The target is a VapC9 PIN-like domain-containing protein from Archaea.

Target sequence: MARSFAQAAGLRSRRTADCHQPSHRCALAPDWLWNPASMTLVFPDTNILLWPFSGGPDFREAINEAIPNADIRIASCVIEELEMLGTPDAKSAAEFCQEMTVINLGIGGVDNVLLETARRGAIVATNDRELIERILDNHGRVLRPRGGYKLELQPAE

Starting minibinder: DVDEIEFDFSGLTPEEQAEIRRQLRRYMRRYRRRNPGASPEQRRQEALPTFYMLRHRIRKRRARQ

Predicted structure:
Amino acid sequence: MARSFAQAAGLRSRRTADCHQPSHRCALAPDWLWNPASMTLVFPDTNILLWPFSGGPDFREAINEAIPNADIRIASCVIEELEMLGTPDAKSAAEFCQEMTVINLGIGGVDNVLLETARRGAIVATNDRELIERILDNHGRVLRPRGGYKLELQPAE
Amino acid sequence: DVDEIEFDFSGLTPEEQAEIRRQLRRYMRRYRRRNPGASPEQRRQEALPTFYMLRHRIRKRRARQ
């Protein structure tokens, strides 16, 4: 069916593999996901996702303040990390995230998955100094907390 | 259309459910003002995560008592 194949950009045997080379490393998301000239994709890491559940603000508002009309996507591996933490905050964060737009970006450590999204033009929201340095060294962009819960895009412009 | 969403209020008192409904309605009024063109599906997709956030805050308050 044309509709299911088009939507399936990655749903079936070429999953994102079309995914392309499933016998290679992780399955890749479809190319249109990574490079839409008119979209600003933002992938928050686990710690940012916990903000609303651990006394902080709704990260959706913080992200939209920094990047108006951001397209916030949740990597499924980050939800798995939340579930493995097992705390009540993390369980609630995982429930919240399942109702967002969730993208399966394959397997691999969360940091490596998020770095790859940054290499492909997405913005990663994180407070992890090592991940931030890796992203900036790879010419990616980050949203990082500055002065509490205010997110700052780096590099500027 | 928030009224059409079947939220999981299990384990909450009627007062707690009413509080969540008030806060969710307030949130969704602000969202609709900022997003007047949002479709019913977009509004639902905004309301569901917000419900889970509000329910968590009620559950956390109860655990401290």
């Amino acid at each position: 069916m044309a509709r299911s194949f088009a939507q399936a950009a990655g749903l079936r045997s070429r999953r994102t593999a079309d995914c392309h080379q499933p016998s290679h490393r992780c399955a890749l998301a479809p190319d249109w996901l990574w490079n839409p000239a008119s979209m600003t994709l933002v992938f928050p890491d686990t710690n940012i996702l916990l903000w609303p559940f651990s006394g902080g603000p709704d990260f959706r508002e913080a992200i939209n303040e920094a990047i108006p009309n951001a397209d916030i996507r949740i990597a499924s591996c980050v939800i798995e990390e939340l579930e493995m933490l097992g705390t009540p905050d993390a369980k609630s964060a995982a429930e919240f995230c399942q109702e967002m737009t969730v993208i399966n970006l394959g397997i691999g450590g969360v940091d490596n998955v998020l770095l790859e999204t940054a290499r492909r033009g997405a913005i990663v929201a994180t407070n992890d100094r090592e991940l931030i340095e890796r992203i900036l060294d790879n010419h990616g962009r980050v949203l990082r907390p500055r002065g509490g819960y205010k997110l700052e895009l780096q590099p500027a412009e | 259309d928030v009224d059409e969403i079947e939220f999981d209020f299990s384990g909450l008192t009627p007062e707690e459910q009413a509080e969540i409904r008030r806060q969710l309605r307030r949130y969704m009024r602000r969202y609709r003002r900022r997003n007047p063109g949002a479709s019913p599906e977009q509004r639902r997709q905004e309301a569901l995560p917000t419900f889970y956030m509000l329910r968590h805050r009620i559950r956390k308050r109860r655990a401290r008592q």

All structures and binding effects here are model predictions, and experiments might show something different.

The first variant is T50F+K60Y, both in the binder's second helix. T50 hydrogen bonds to target R60, while binder K60 forms a salt bridge with target D89 and a hydrogen bond to the backbone of target F53. The result is a large predicted loss, with no reliable placement of the binder. Aromatic rings probably substitute poorly for these polar contacts, though either mutation could be responsible.

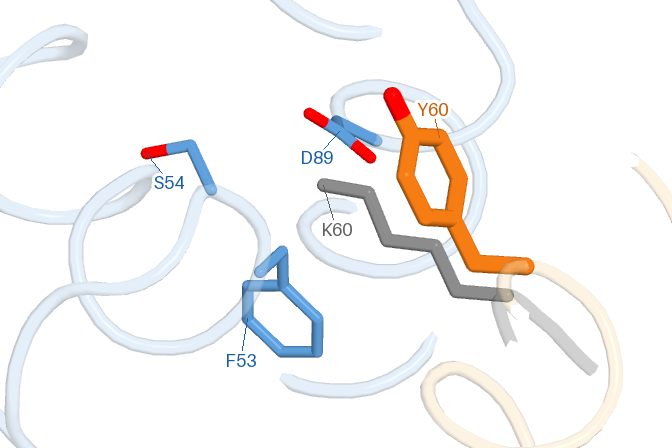
K60Y overlaid on the earlier pose near target F53, S54 and D89, with the old side chain gray, the new one orange and target residues blue. Dashes in these pictures mark polar contacts in a single prediction; the text goes by what most predictions agree on, which may be fewer bonds.

R57F+K60W replaces the same lysine along with binder R57, which only grazes target P52 and G56. This variant is expected to be a much weaker binder than the starting design. Its docking is uncertain, but tryptophan cannot keep the salt bridge to target D89, which may be part of the cost.

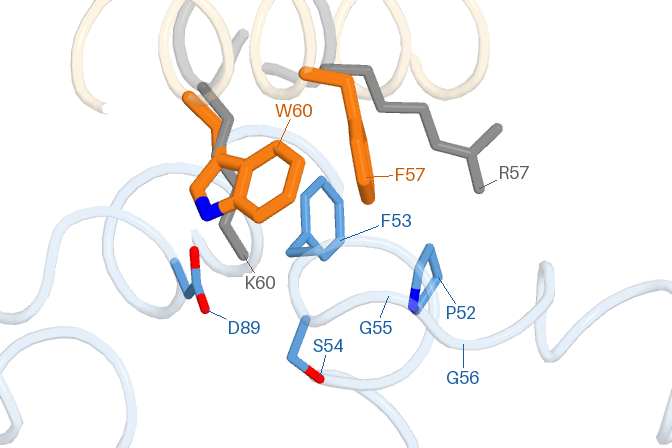
R57F+K60W overlaid on the earlier pose, near target P52, F53, G56 and D89.

Q45A+R57A trims two binder side chains to methyl groups: Q45, which hydrogen bonds to target T101, and the lightly engaged R57. A large loss is predicted. The model settles on no clear complex, so the cost cannot be divided between the two truncations.

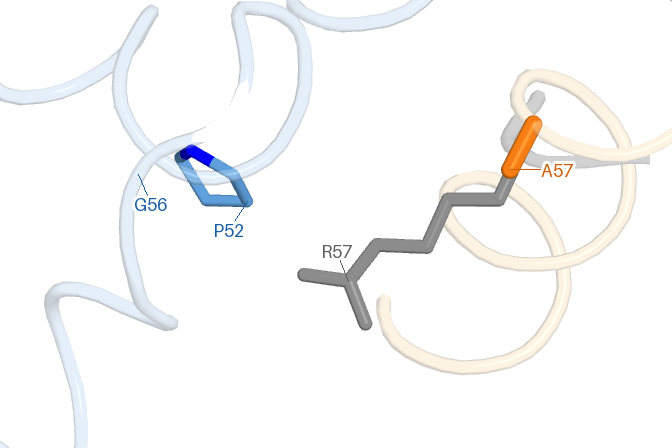
R57A overlaid on the earlier pose, beside target P52 and G56.

In E46T+K60E, both original residues make salt bridges, binder E46 with target R60 and binder K60 with target D89. The pair is expected to give a weaker binder. There is no dependable structure to inspect, but removing one charge pair and making the other repulsive is a plausible cause.

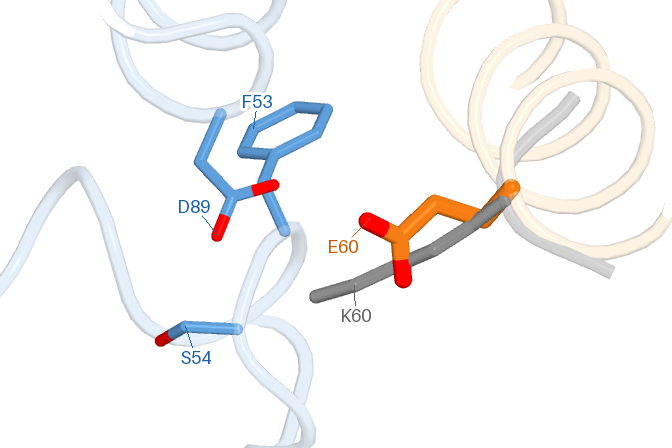
K60E with target F53, S54 and D89.

R55M+H56M changes two neighbors on the binder. R55 pairs with target E95, and H56 lies against target F53, D89 and S92, hydrogen bonding to all three, in F53's case through the backbone. The prediction is a large loss, with the binding mode unresolved. Methionine offers bulk but presumably cannot replace those polar interactions.

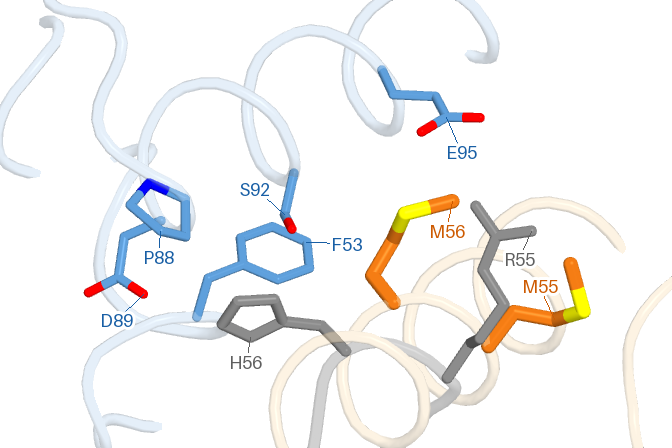
R55M+H56M among target F53, D89, S92 and E95.

Q45E+E46R alters the binder's partners for target T101 and R60, respectively. It is expected to bind much more weakly, so the starting design is still the incumbent. No trustworthy pose emerges, although an arginine facing target R60 would be likely to repel it.

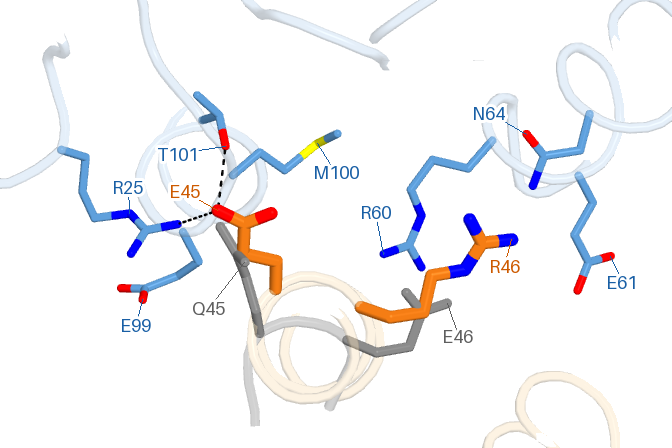
Q45E+E46R near target R60, E99 and T101.

Y52L acts on a binder tyrosine that rests against E95, F96 and E99 on a target helix. This brings a large predicted gain, and the variant becomes the incumbent. The leucine keeps only the contact with target E95, while Y27, in the binder's first helix, now packs against target R60. A smaller side chain may let the whole binder seat better, even though it touches less itself.

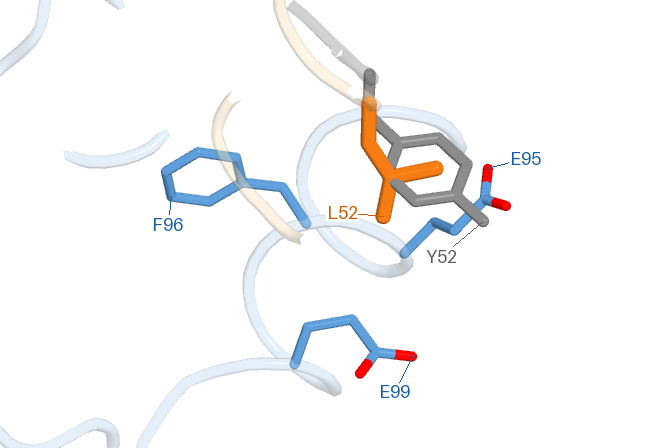
Y52L beside target E95, F96 and E99.

On this new background, E46K reverses the charge of the binder residue paired with target R60. A much weaker binder is expected. The lysine lies against that arginine, positive beside positive, and binder Y27 loses its packing there. As a single mutation, this is good evidence that the model favors an acid at this spot.

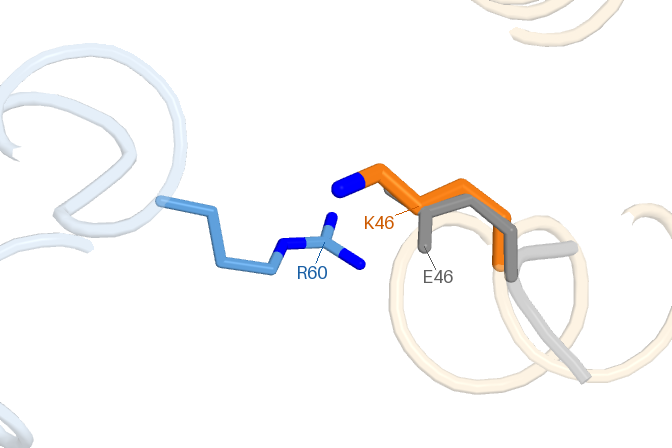
E46K and target R60.

Q45L+E46K combines that reversal at the salt bridge with a change to binder Q45, which now only brushes target E99, M100 and T101. The predicted loss is large. Binder K46 again sits near target R60, Y27 loses its packing, and binder R57 gives up a hydrogen bond to the backbone of target G56. A new salt bridge from binder R34 to target E61 apparently cannot compensate.

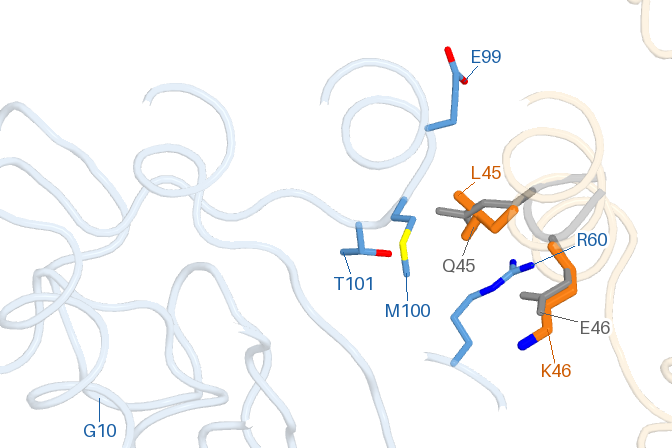
Q45L+E46K with target R60, E99, M100 and T101.

E46K+M53V changes the partner of target R60 together with binder M53, which nestles among target P52, F53, D58 and F96. This too is expected to be a much weaker binder, and it cannot be placed with confidence. Valine may be too short to fill the methionine's site, but E46K alone could account for the result.

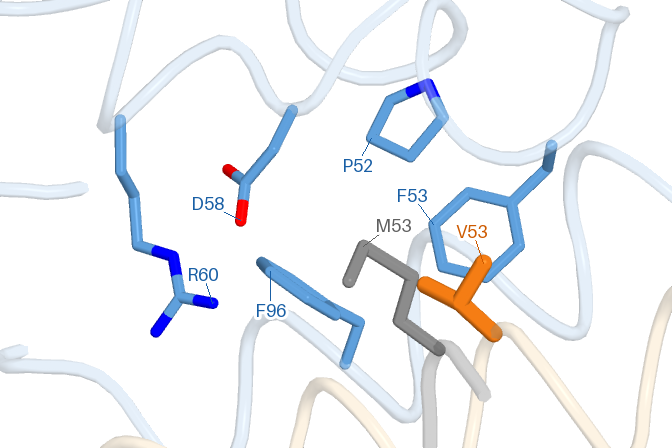
M53V among target P52, F53, D58, R60 and F96.

Next is E41L+R57D. Binder E41 has no persistent contact with the target, whereas R57 in the incumbent hydrogen bonds to the backbone of target P52 and G56. A large predicted loss follows. The aspartate scarcely reaches P52, the leucine makes no lasting contact, and the binder shifts, losing its Y27 packing on target R60 and its R30 salt bridge to target E61. R57D is the likelier cause, since aspartate cannot donate hydrogen bonds to backbone carbonyls.

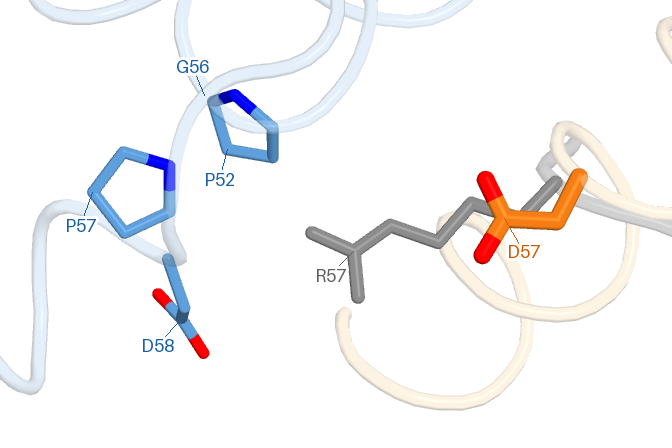
R57D near target P52, G56, P57 and D58.

H56S+R57N puts smaller polar groups in place of the binder histidine that engages target F53, D89 and S92 and the arginine that holds the nearby target backbone. Binding is predicted to be much weaker. The complex is poorly defined, but the outcome suggests that polarity without the original reach is insufficient in at least one position.

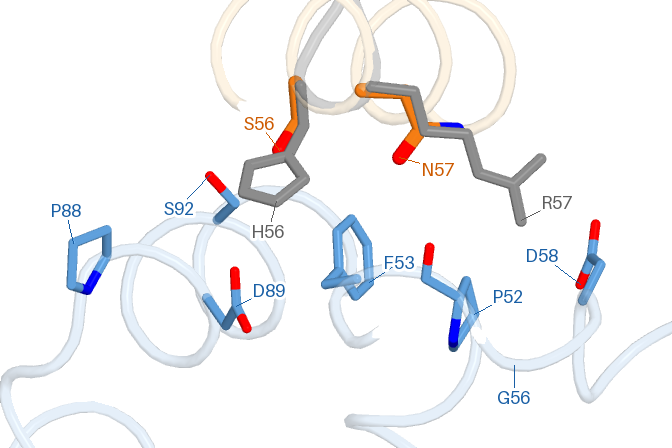
H56S+R57N overlaid on the earlier pose, near target P52, F53, G56, D89 and S92.

F9T+R32Q changes a residue in a binder loop and one in the first helix, neither in steady contact with the target. The variant is expected to be a stronger binder, and both mutations join Y52L in the incumbent. The new residues also stay off the interface, while binder R34 gains a salt bridge to target E61. An indirect effect on the first helix is possible, but the contacts do not show how it would arise or which mutation matters.

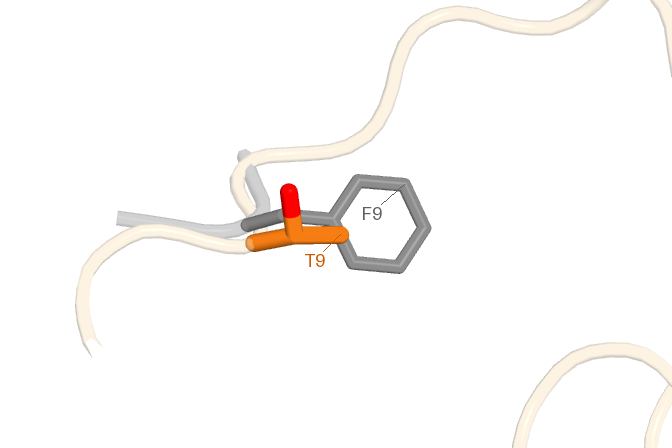
F9T, with no target residue close enough to draw.

Q23K+E46K introduces lysines at binder Q23, which has no stable target partner, and at the glutamate paired with target R60. The model predicts a large loss. Binder K23 remains unengaged and K46 sits close to the target arginine. Binder Y27 loses its packing there, and R34 lets go of target E61 and N64, so charge repulsion seems to unsettle the first helix as well.

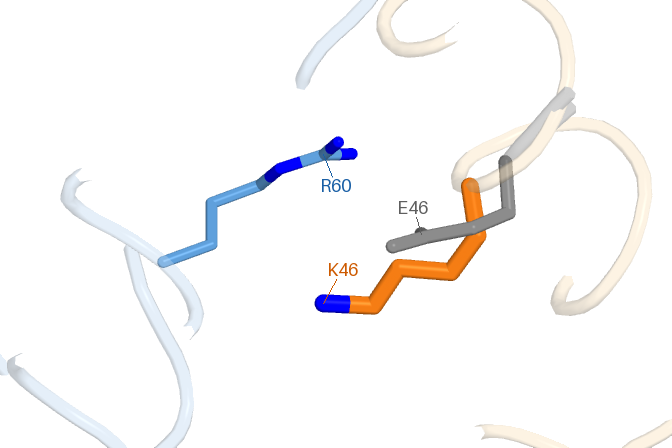
E46K beside target R60.

R57I changes only the binder arginine that packs against target P52 and hydrogen bonds to the backbone of P52 and G56. The variant is expected to be much weaker than the incumbent, and no convincing pose is found. Isoleucine has no side-chain donor, which supports the idea that these backbone bonds matter and fits the earlier losses involving R57.

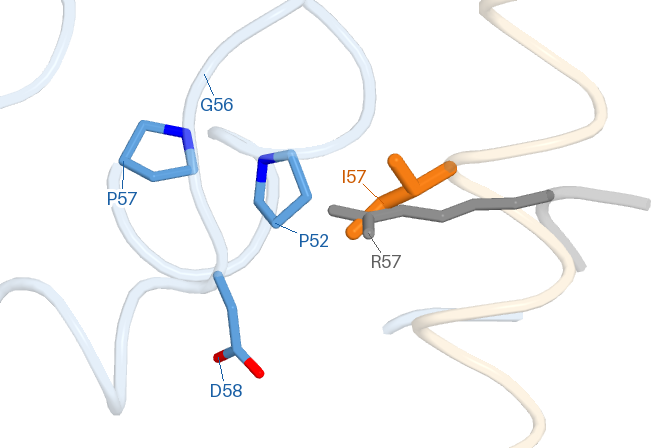
R57I with target P52, G56, P57 and D58.

Q45L alone replaces a binder glutamine that by now just skims target E99. The outcome is a predicted loss. Leucine touches E99 just as lightly, and the salt bridge from binder R34 to target E61 disappears. The local contacts offer no clear explanation.

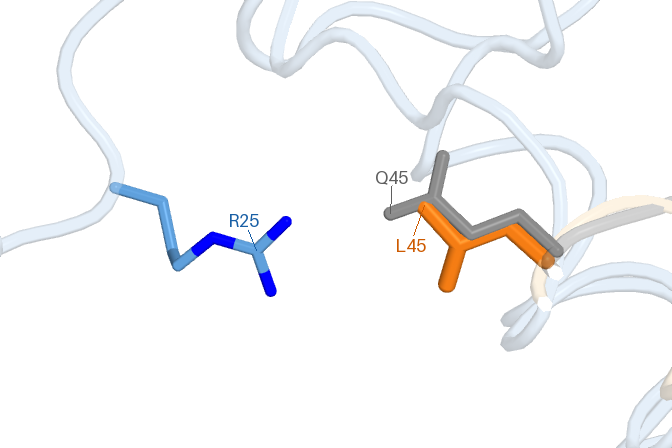
Q45L with target R25.

Q45L+E46K returns on the current incumbent, where binder Q45 grazes target E99 and E46 pairs with target R60. A much weaker binder is predicted. The leucine still grazes E99, the lysine hardly meets R60, and binder Y27 loses its packing on target R60 and E61, as R30 does its bridge to E61. The broken E46 salt bridge probably explains why this costs more than Q45L alone.

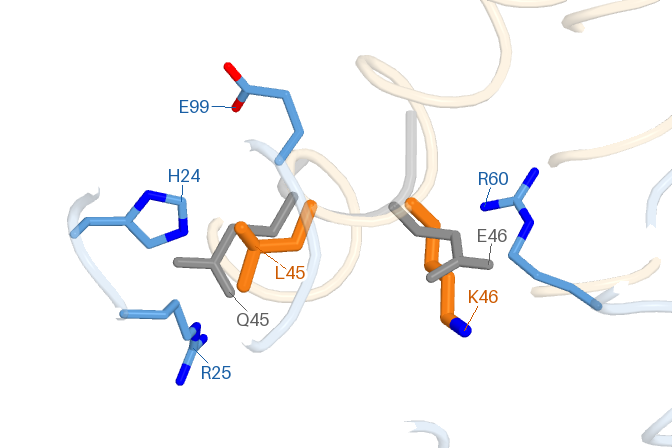
Q45L+E46K near target H24, R25, R60 and E99.

Q45N+P49A shortens that glutamine at the edge of target E99 and replaces binder P49, which packs against target F96 and E99. This gives a predicted gain and a new incumbent. Asparagine keeps the faint contact with E99, and alanine packs only against F96. Removing a proline may let the second helix form more regularly, but neither mutation is tested alone.

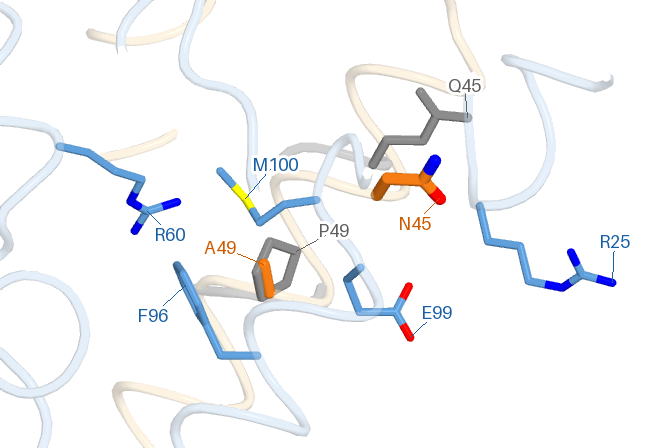
Q45N+P49A near target F96, E99 and M100.

The best design overall is therefore F9T+R32Q+Q45N+P49A+Y52L. It has a confidently modelled interface and is expected to be a much stronger binder than the starting design.

Final sequence: DVDEIEFDTSGLTPEEQAEIRRQLRRYMRRYQRRNPGASPEQRRNEALATFLMLRHRIRKRRARQ

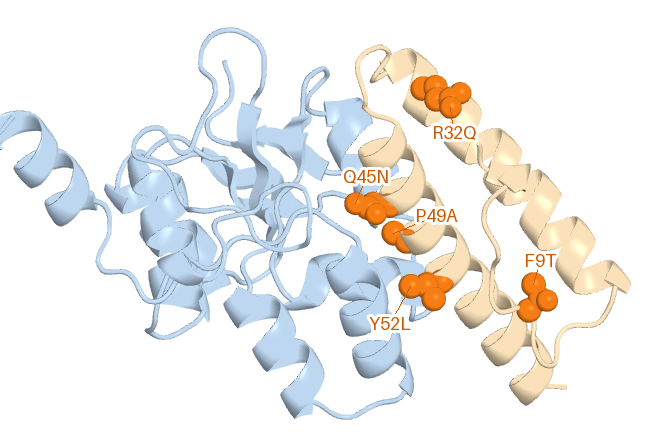
The final complex, with the target pale blue, the binder pale orange and side chains that differ from the start shown as orange spheres.

The predictions favor a binder that meets target R60 with an acid at position 46, supported by hydrogen bonds from Y27 and T50, while its R30 and R34 pair with target E61. Further along the second helix, they favor hydrogen bond donors with enough reach: binder R57 for the backbone of target P52 and G56, and binder H56 and K60 for target D89 and the F53 backbone. The evidence is firmest for E46 and R57, since T50, H56 and K60 change only in double mutants and Y27, R30 and R34 are never varied.

Between these polar anchors, the favored design uses nonpolar side chains, with binder M53 among target P52, F53, D58 and F96, and binder L48, A49 and L52 along the target helix bearing E95, F96 and E99. Leucine is preferred to tyrosine at binder position 52, and alanine at 49 does well alongside asparagine at 45. The changes to avoid in the binder, on these predictions, are a positive charge at 46, leucine at 45, replacing R57, and trading the polar anchors for hydrophobic bulk.